# Fitting a minibinder to a bacterial DUF5996 family protein

This site on a bacterial DUF5996 family protein poses a problem of mixed chemistry. Aromatic and aliphatic side chains, many on helices, sit among charged groups and loops. A binder has to cover the greasy parts without stranding polar groups away from water.

Target sequence: MSVTKNGSLDPWPELPYSDFAATQHLLHMCLQVVGKLKLSEPFQPQWAELPLWLSAQGLTTGPIPYGDGAYEINVDLLSHEVVCLTSWGFVGQLPLRSMSVAQFTAQLFDLLRKASVEVSINLKPQEVPNTIPFDQDKEQRPYEASLVTSWWRILLSTQRVMKIFQGRFKGKTQPIGLMWGTLDIRDVRYNGKPASAGPKADYIRRNAMTES

Starting binder, 93 residues: GKYTLLLQISVSVSGDDGYDLHIFVVRDDDGNKLVFAVAENDDGDVEAVYLNDDVEIEIEFTDDNLERFFRRLRRYLREFPDFDDFDFDFLRN

Folding the sequences together gives this model.
Amino acid sequence: MSVTKNGSLDPWPELPYSDFAATQHLLHMCLQVVGKLKLSEPFQPQWAELPLWLSAQGLTTGPIPYGDGAYEINVDLLSHEVVCLTSWGFVGQLPLRSMSVAQFTAQLFDLLRKASVEVSINLKPQEVPNTIPFDQDKEQRPYEASLVTSWWRILLSTQRVMKIFQGRFKGKTQPIGLMWGTLDIRDVRYNGKPASAGPKADYIRRNAMTES
Amino acid sequence: GKYTLLLQISVSVSGDDGYDLHIFVVRDDDGNKLVFAVAENDDGDVEAVYLNDDVEIEIEFTDDNLERFFRRLRRYLREFPDFDDFDFDFLRN
């Protein structure tokens, strides 16, 4: 865990998109695989979002009902591992590291089988241009752990800002961690050079919430 | 002065009382991080705050303050012409 001066964490670390993009894609796909476990088998709930709750260490499914008990997947973005816990006493993990989406998917389902959890998910990625099924996406992608930890700090800081606005619109409280799933963060740098000479940046476009 | 956009985060919260949230982290000429956050609901109400690292400073909106705030925000955006918002379609009820 990195510490800024005076012992506090930098709430808004720099996260240049050109450095993070490949790691972000791997992480995003891994989080989709984990998040899809929250959809009931065989995929039924119309109420399902793919939410992962924010915790102090990363993201969690919370308890997912299974048989007479529950299992839970915790994505620890400080130790960089995915942990499976069950109400019948299983604990196991797999590392988050440079790997393919297919390798991650196989390792996660092997971990679930070791935990006595037999489930399946829709293997088609959502909300991305590349729709190669998770178990067939064999491209090796980097996992830059320090950038992921910075990404997580930015998510925590974003949550604090969201709490500032929570309830200001008609007094209603929204569960912040539930609604996020994953956050796709990009930056644009303007480093005193002409834009054509600067680092390539990808853009974040606001979701249009118009009533017309 | 010159400003460098370090981060732009846009989040859409879906639902009956949904809102859009935009967070801008910029660096000024002196190297300080400045954080602006703007939330707009479906009714068009806007709330905004200016944050300085660990200090929250709320901006109370009147009609005049709201227009002045958006003029300042547009100024920041025009000084960084290479960015657009992304569509965050991950919050659906």
């Amino acid at each position: 865990m990195s510490v800024t001066k005076n012992g506090s964490l930098d709430p808004w670390p720099e996260l240049p998109y050109s450095d993070f993009a490949a790691t972000q894609h791997l992480l995003h796909m891994c989080l989709q695989v984990v998040g899809k476990l929250k959809l009931s088998e065989p995929f039924q709930p119309q109420w399902a979002e793919l939410p992962l709750w924010l915790s102090a260490q990363g993201l969690t499914t919370g308890p997912i009902p299974y048989g007479d008990g529950a299992y839970e997947i915790n994505v620890d973005l400080l130790s960089h591992e995915v942990v499976c816990l069950t109400s019948w006493g299983f604990v196991g993990q797999l590392p988050l590291r440079s790997m393919s989406v297919a390798q991650f998917t196989a390792q996660l389902f092997d971990l679930l089988r070791k935990a006595s959890v037999e489930v399946s998910i829709n293997l088609k990625p959502q909300e991305v241009p590349n729709t190669i099924p998770f178990d067939q996406d064999k491209e090796q992608r980097p996992y830059e752990a320090s950038l992921v930890t910075s990404w997580w700090r930015i998510l925590l800081s974003t949550q604090r800002v969201m709490k500032i606005f929570q309830g200001r619109f008609k007094g209603k409280t929204q569960p912040i961690g539930l609604m996020w799933g994953t956050l796709d963060i990009r930056d644009v740098r303007y480093n005193g050079k002409p834009a054509s000479a600067g680092p390539k940046a990808d853009y974040i476009r606001r979701n249009a919430m118009t009533e017309s | 002065g010159k400003y460098t956009l370090l981060l732009q985060i846009s989040v859409s919260v879906s639902g009956d009382d949904g809102y859009d949230l935009h967070i801008f982290v910029v660096r000024d000429d002196d190297g300080n991080k400045l954080v602006f956050a703007v939330a707009e609901n479906d009714d068009g109400d806007v709330e905004a705050v200016y944050l300085n690292d660990d200090v929250e400073i709320e901006i109370e909106f009147t009609d005049d303050n709201l227009e002045r705030f958006f003029r300042r925000l547009r100024r920041y955006l025009r000084e960084f012409p290479d960015f657009d918002d992304f569509d965050f379609d991950f919050l659906r009820n």

Every structure and every change in binding here is a model's prediction, and none is measured. All mutations are in the binder, and each mutant is built on and compared with the current lead, initially the starting design.

## Mutant 1: A39Y, E79M, F83Y

This mutant is predicted to bind worse and is dropped. In the lead, A39 on strand 3 lies against the target's F165 and F169, while the binder's loop residues E79 and F83 contribute little contact. The mutant has no reliable pose. Tyrosine may be too large for the space alanine occupies, though the loop mutations could also be responsible.

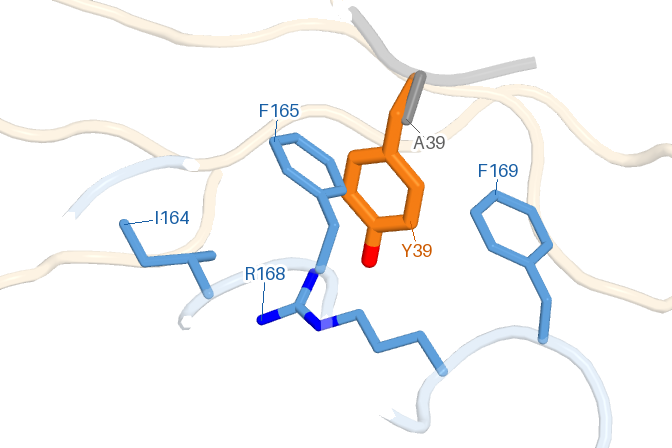
A39Y near the target's I164, F165, R168 and F169, with the mutant overlaid on the earlier pose (old side chain gray, new orange, target residues blue). The close-ups each come from a single predicted structure, whose polar contacts are dashed; the description keeps to bonds found in a majority of the models.

## Mutant 2: G18Y, R27E, D43E

Computed binding stays about level, so the lead is unchanged. R27E on strand 2 reverses a charge and removes the salt bridge to the target's E14. Loop positions 18 and 43 make no lasting contact before or after. The binder shifts, and its S14 gains a backbone hydrogen bond with the target's G177. Either the bridge is worth little or the new pose compensates.

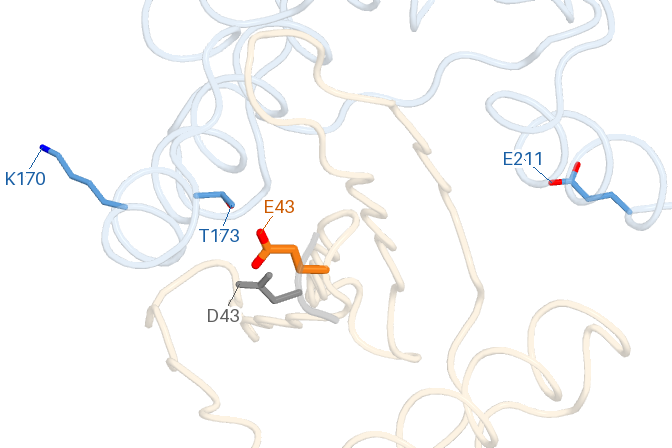
D43E with the target's K170, T173 and E211.

## Mutant 3: Q8Y, E47M, D53E

The modelled interaction gets stronger, and this becomes the current lead. On strand 4, E47 rests against the target's F165, R168 and F169 and pairs with the arginine's charge. Methionine gives up that salt bridge but keeps the packing, and its flexible nonpolar chain plausibly suits the aromatic rings. Y8 on strand 1 only grazes the target, and loop residue E53 has no stable contact. The pose also moves, so no single mutation can take the credit.

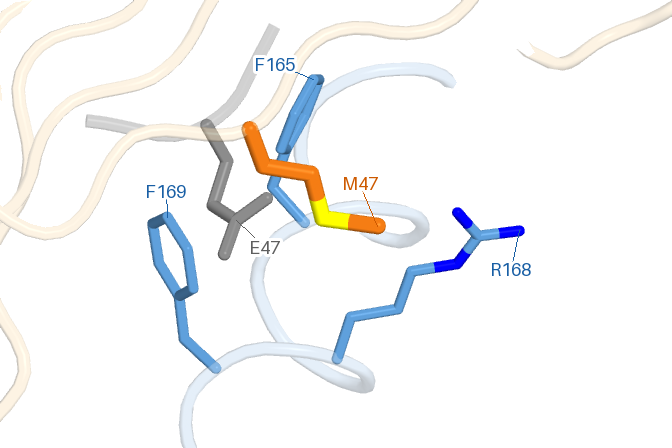
E47M by the target's F165, R168 and F169, with the old binder overlaid on the new pose.

## Mutant 4: L7P, V11I

Computed binding goes down sharply, and the lead stays. Both positions are on strand 1, where L7 meets the target's I154 and V188, and V11 meets its M162. No dependable pose emerges. Proline lacks a backbone NH and often disrupts strands, making it the likelier cause, although the extra bulk of isoleucine is not tested separately.

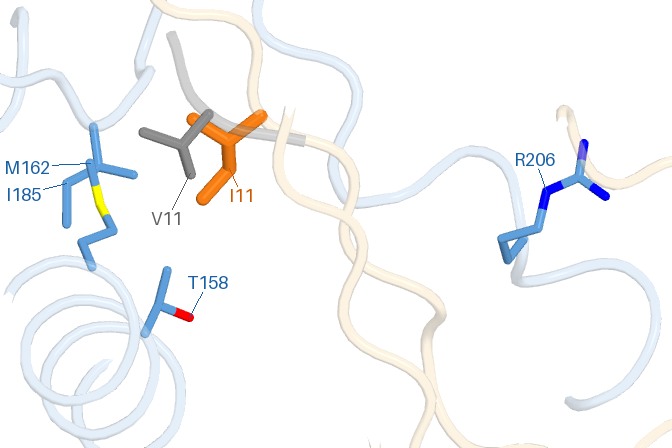
V11I with the target's T158, M162, I185 and R206.

## Mutant 5: M47E, N93S

This one scores about even with the lead and is not kept. Glutamate regains the salt bridge to the target's R168 and still lies against F165 and F169. The binder's terminal residue 93 has no lasting contact in either form. Position 47 therefore seems to accept either side chain here, which cautions against attributing mutant 3's gain to methionine alone.

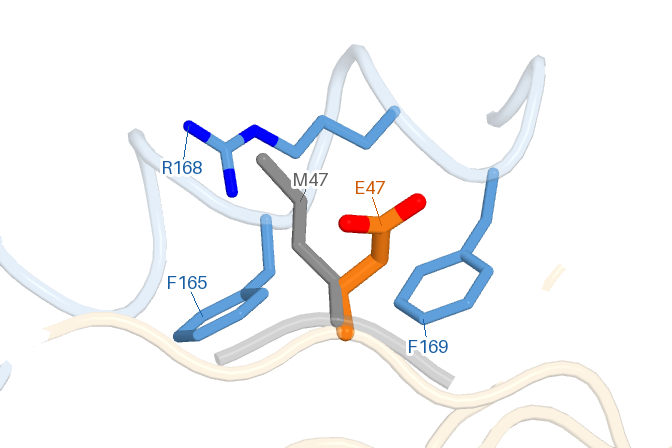
M47E by the target's F165, R168 and F169, with the old binder overlaid on the new pose.

## Mutant 6: L7R, K33Y

Predicted binding is essentially unchanged, and so is the lead. R7 trades leucine's packing on the target's I154 and V188 for a hydrogen bond to the backbone of its W12. On strand 3, K33Y removes the lysine's bond to that same residue, along with a salt bridge to the target's D10. Arginine may be partly taking over the lysine's role, while new nonpolar contacts in the shifted pose could offset the remaining losses.

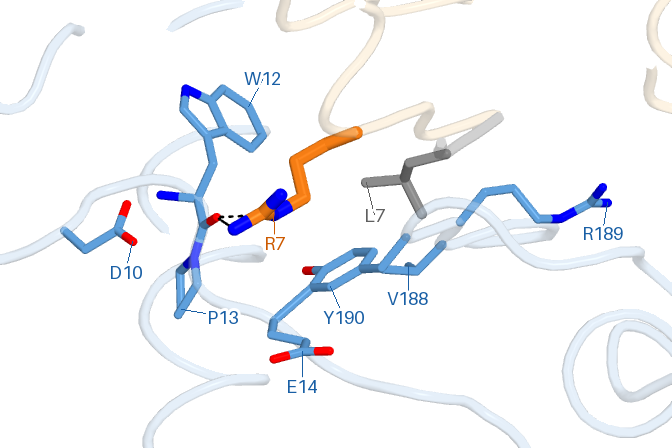
L7R with the target's D10, W12, P13, E14, V188, R189 and Y190.

## Mutant 7: I23A, E53S

By the model, this mutant is far less likely to bind, and it is discarded. I23 on strand 2 sits against the target's W12, T158 and V161, whereas the binder's E53 holds no steady contact. The mutant cannot be placed with confidence. Cutting isoleucine back to a methyl group probably leaves a gap in the hydrophobic interface and may also weaken the strand.

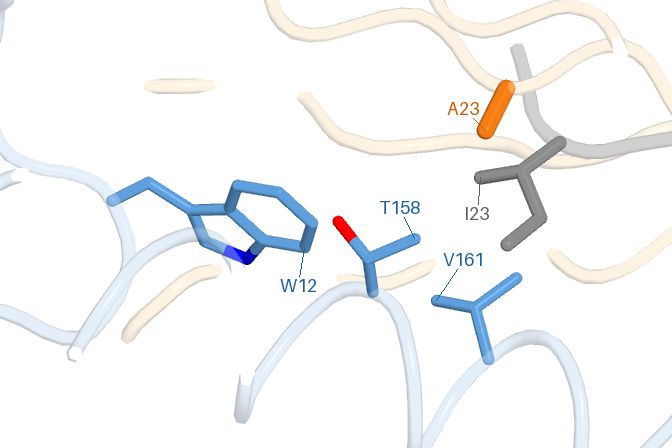
I23A with the target's W12, T158 and V161.

## Mutant 8: A39L, E53R

The pair scores below the lead and is set aside. L39 still touches the target's F165 and F169, and R53 now reaches its P11. However, the pose moves, and the binder's Y19 loses contact with F169. As with tyrosine in mutant 1, a larger residue at 39 may prevent the sheet from lying close, though E53R could contribute.

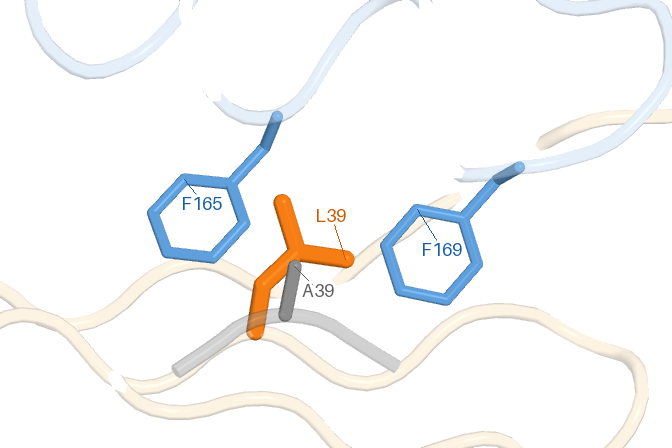
A39L against the target's F165 and F169.

## Mutant 9: L7R, M47E

The modelled interaction gets weaker, leaving the lead in place. R7 hydrogen-bonds to the backbone of the target's L15 and retains I154, but loses V188. The binder's E47 and E58 both form salt bridges with the target's R168. These contacts do not explain the decline, and each mutation has already appeared in a neutral mutant.

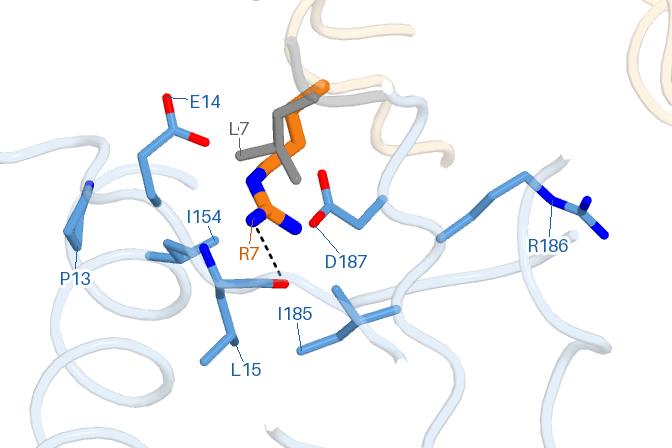
L7R with the target's P13, E14, L15, I154, I185, R186 and D187.

## Mutant 10: L7V, A39D

Predicted binding falls steeply, with no credible pose, so neither mutation is kept. Valine shortens the side chain that reaches the target's I154 and V188. Aspartate puts a charge where alanine lies against the target's F165 and F169. Removing water from a carboxylate without supplying a partner is costly, so A39D is a strong suspect, though L7V may add to the loss.

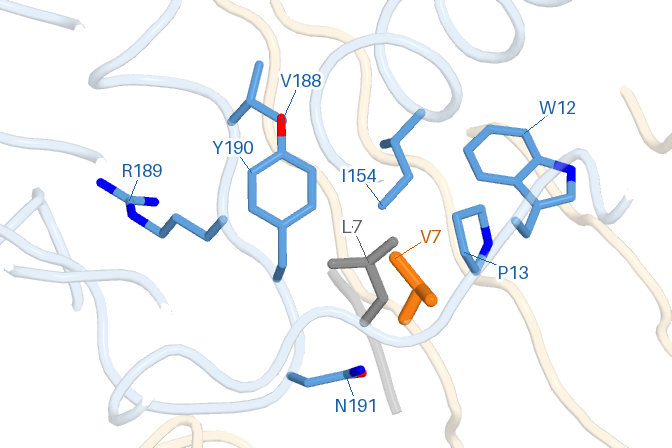
L7V with the target's W12, P13, I154, V188, R189, Y190 and N191.

## Mutant 11: L7A, Y8Q, M47E

This combination is predicted to bind worse and is not carried forward. A7 no longer packs on the target's I154 and V188, Q8 only brushes a target loop, and E47 again pairs with the target's R168. As the binder moves, its V11 leaves the target's M162 and its Y19 leaves F169. The lost hydrophobic packing apparently outweighs the added charge pairing.

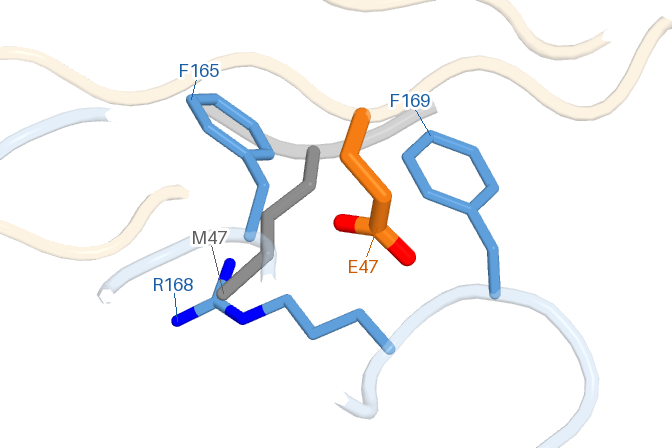
M47E by the target's F165, R168 and F169, with the old binder overlaid on the new pose.

## Mutant 12: I9N, S12W, I23Y

The mutant scores far below the lead, which stands. In the lead, I9 on strand 1 contacts the target's W12 and I154, and I23 on strand 2 covers its W12, T158 and V161. The binder's S12 lies against the target's R206 and shares a backbone hydrogen bond with N207. The mutations make one hydrophobic contact polar and add large rings at the other sites. Any of them could explain why no trustworthy pose remains.

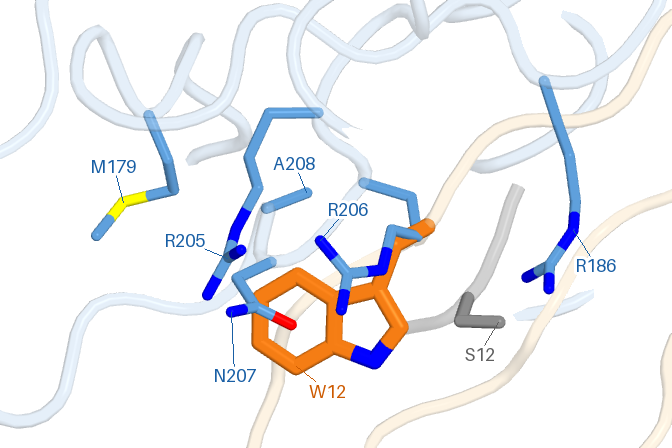
S12W near the target's M179, R186, R205, R206, N207 and A208, with the mutant overlaid on the earlier pose.

## Mutant 13: L7R, Y19F

Computed binding goes up, and this mutant takes over as the current lead. R7 now keeps leucine's packing on the target's I154 and V188, adds L15, and hydrogen-bonds to the backbones of P13 and L15. Arginine can do both jobs because its charged tip sits on a long aliphatic stem.

On strand 2, Y19F gives up a hydrogen bond to the backbone of the target's M162, keeps F165 and F169, and adds Q166. Losing the hydroxyl may let the ring settle differently as the pose shifts. Since the earlier L7R mutants are neutral or worse, the gain may come from F19 or from the combination.

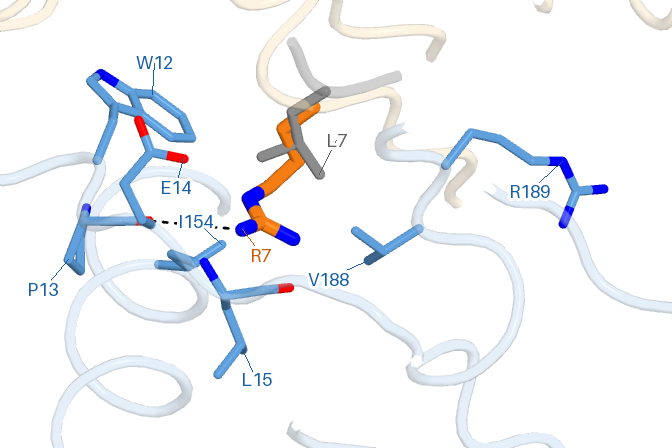
L7R with the target's W12, P13, E14, L15, I154, V188 and R189.

## Mutant 14: H22R, D45E

The modelled interaction gets much weaker, and both mutations are dropped. Position 22 on strand 2 has no persistent target contact with either residue, and position 45 on strand 4 touches the target's F169 with either acid. The pose shifts, but the contacts offer no explanation for so large a loss.

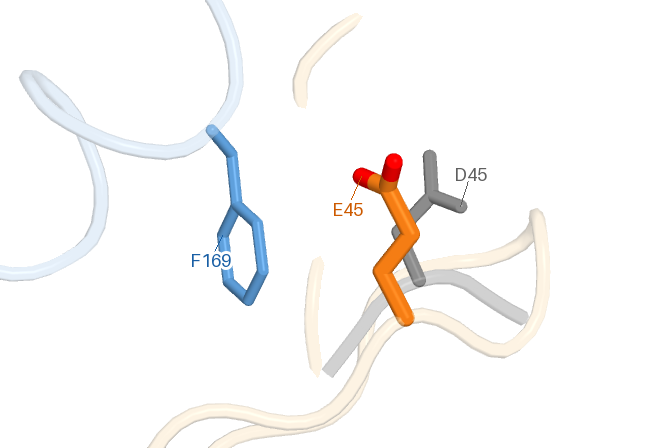
D45E beside the target's F169.

## Mutant 15: N41D, I59D

This mutant is predicted to bind better and becomes the current lead. D41 on strand 3 touches the target's F169, as asparagine does, and position 59 on strand 5 has no steady contact either way. The new contacts arise elsewhere as the pose shifts: the binder's F24 and L73 meet the target's A208, and its V38 meets I204. The effect may be indirect, and the two mutations cannot be separated.

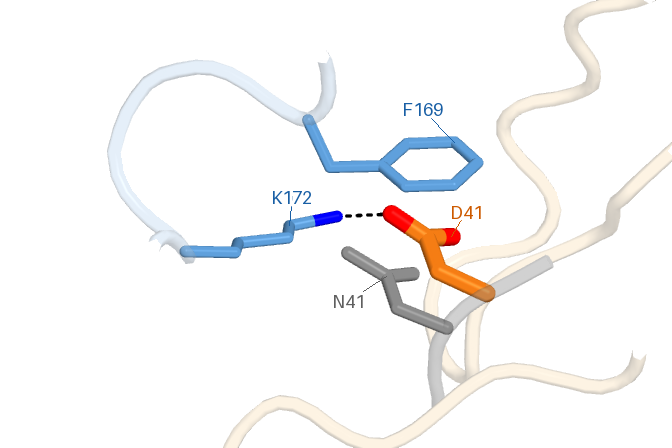
N41D with the target's F169 and K172.

## The resulting design

Mutant 15 is the best design overall and is predicted to bind far better than the start, with a confidently modelled interface. It carries L7R, Q8Y, Y19F, N41D, E47M, D53E and I59D.

Final sequence: GKYTLLRYISVSVSGDDGFDLHIFVVRDDDGNKLVFAVAEDDDGDVMAVYLNEDVEIEDEFTDDNLERFFRRLRRYLREFPDFDDFDFDFLRN

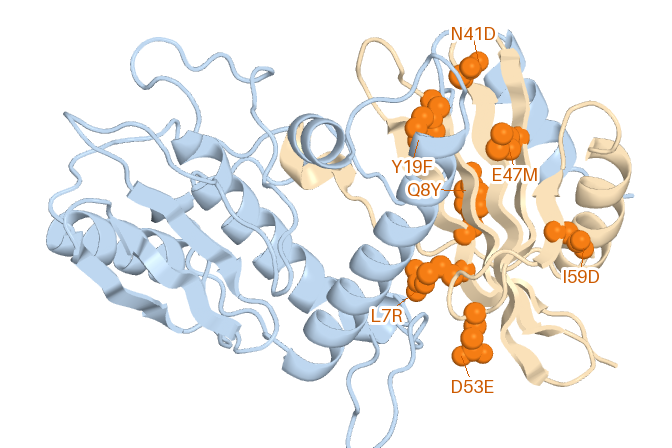
The final complex, with the target pale blue, the binder pale orange and side chains that differ from the start as orange spheres.

## What this target wants from a binder

The predictions favor a closely fitting, largely nonpolar sheet over the target's V161, M162, F165 and F169. Binder residues F19, L21, I23, A37, A39 and V49 supply it. Position 39 does best as small, uncharged alanine and position 23 as isoleucine, though their replacements always come with other mutations. Position 47 can be methionine or glutamate, depending on context.

At the edge, the model favors a long side chain at binder position 7 that reaches the target's I154. Arginine, alongside F19, also bonds to the neighbouring target backbone. In the final pose, the binder's V25 and V35 cover the target's W12, while F24, V38, F70 and L73 extend the interface over the target's I204 and A208.

The designs that fare poorly in the model suggest avoiding proline in strand 1, short residues at 7, bulk or charge at 39, and large size changes at 23. Extra salt bridges to the target's R168 bring no dependable predicted gain, so preserving the hydrophobic fit comes first.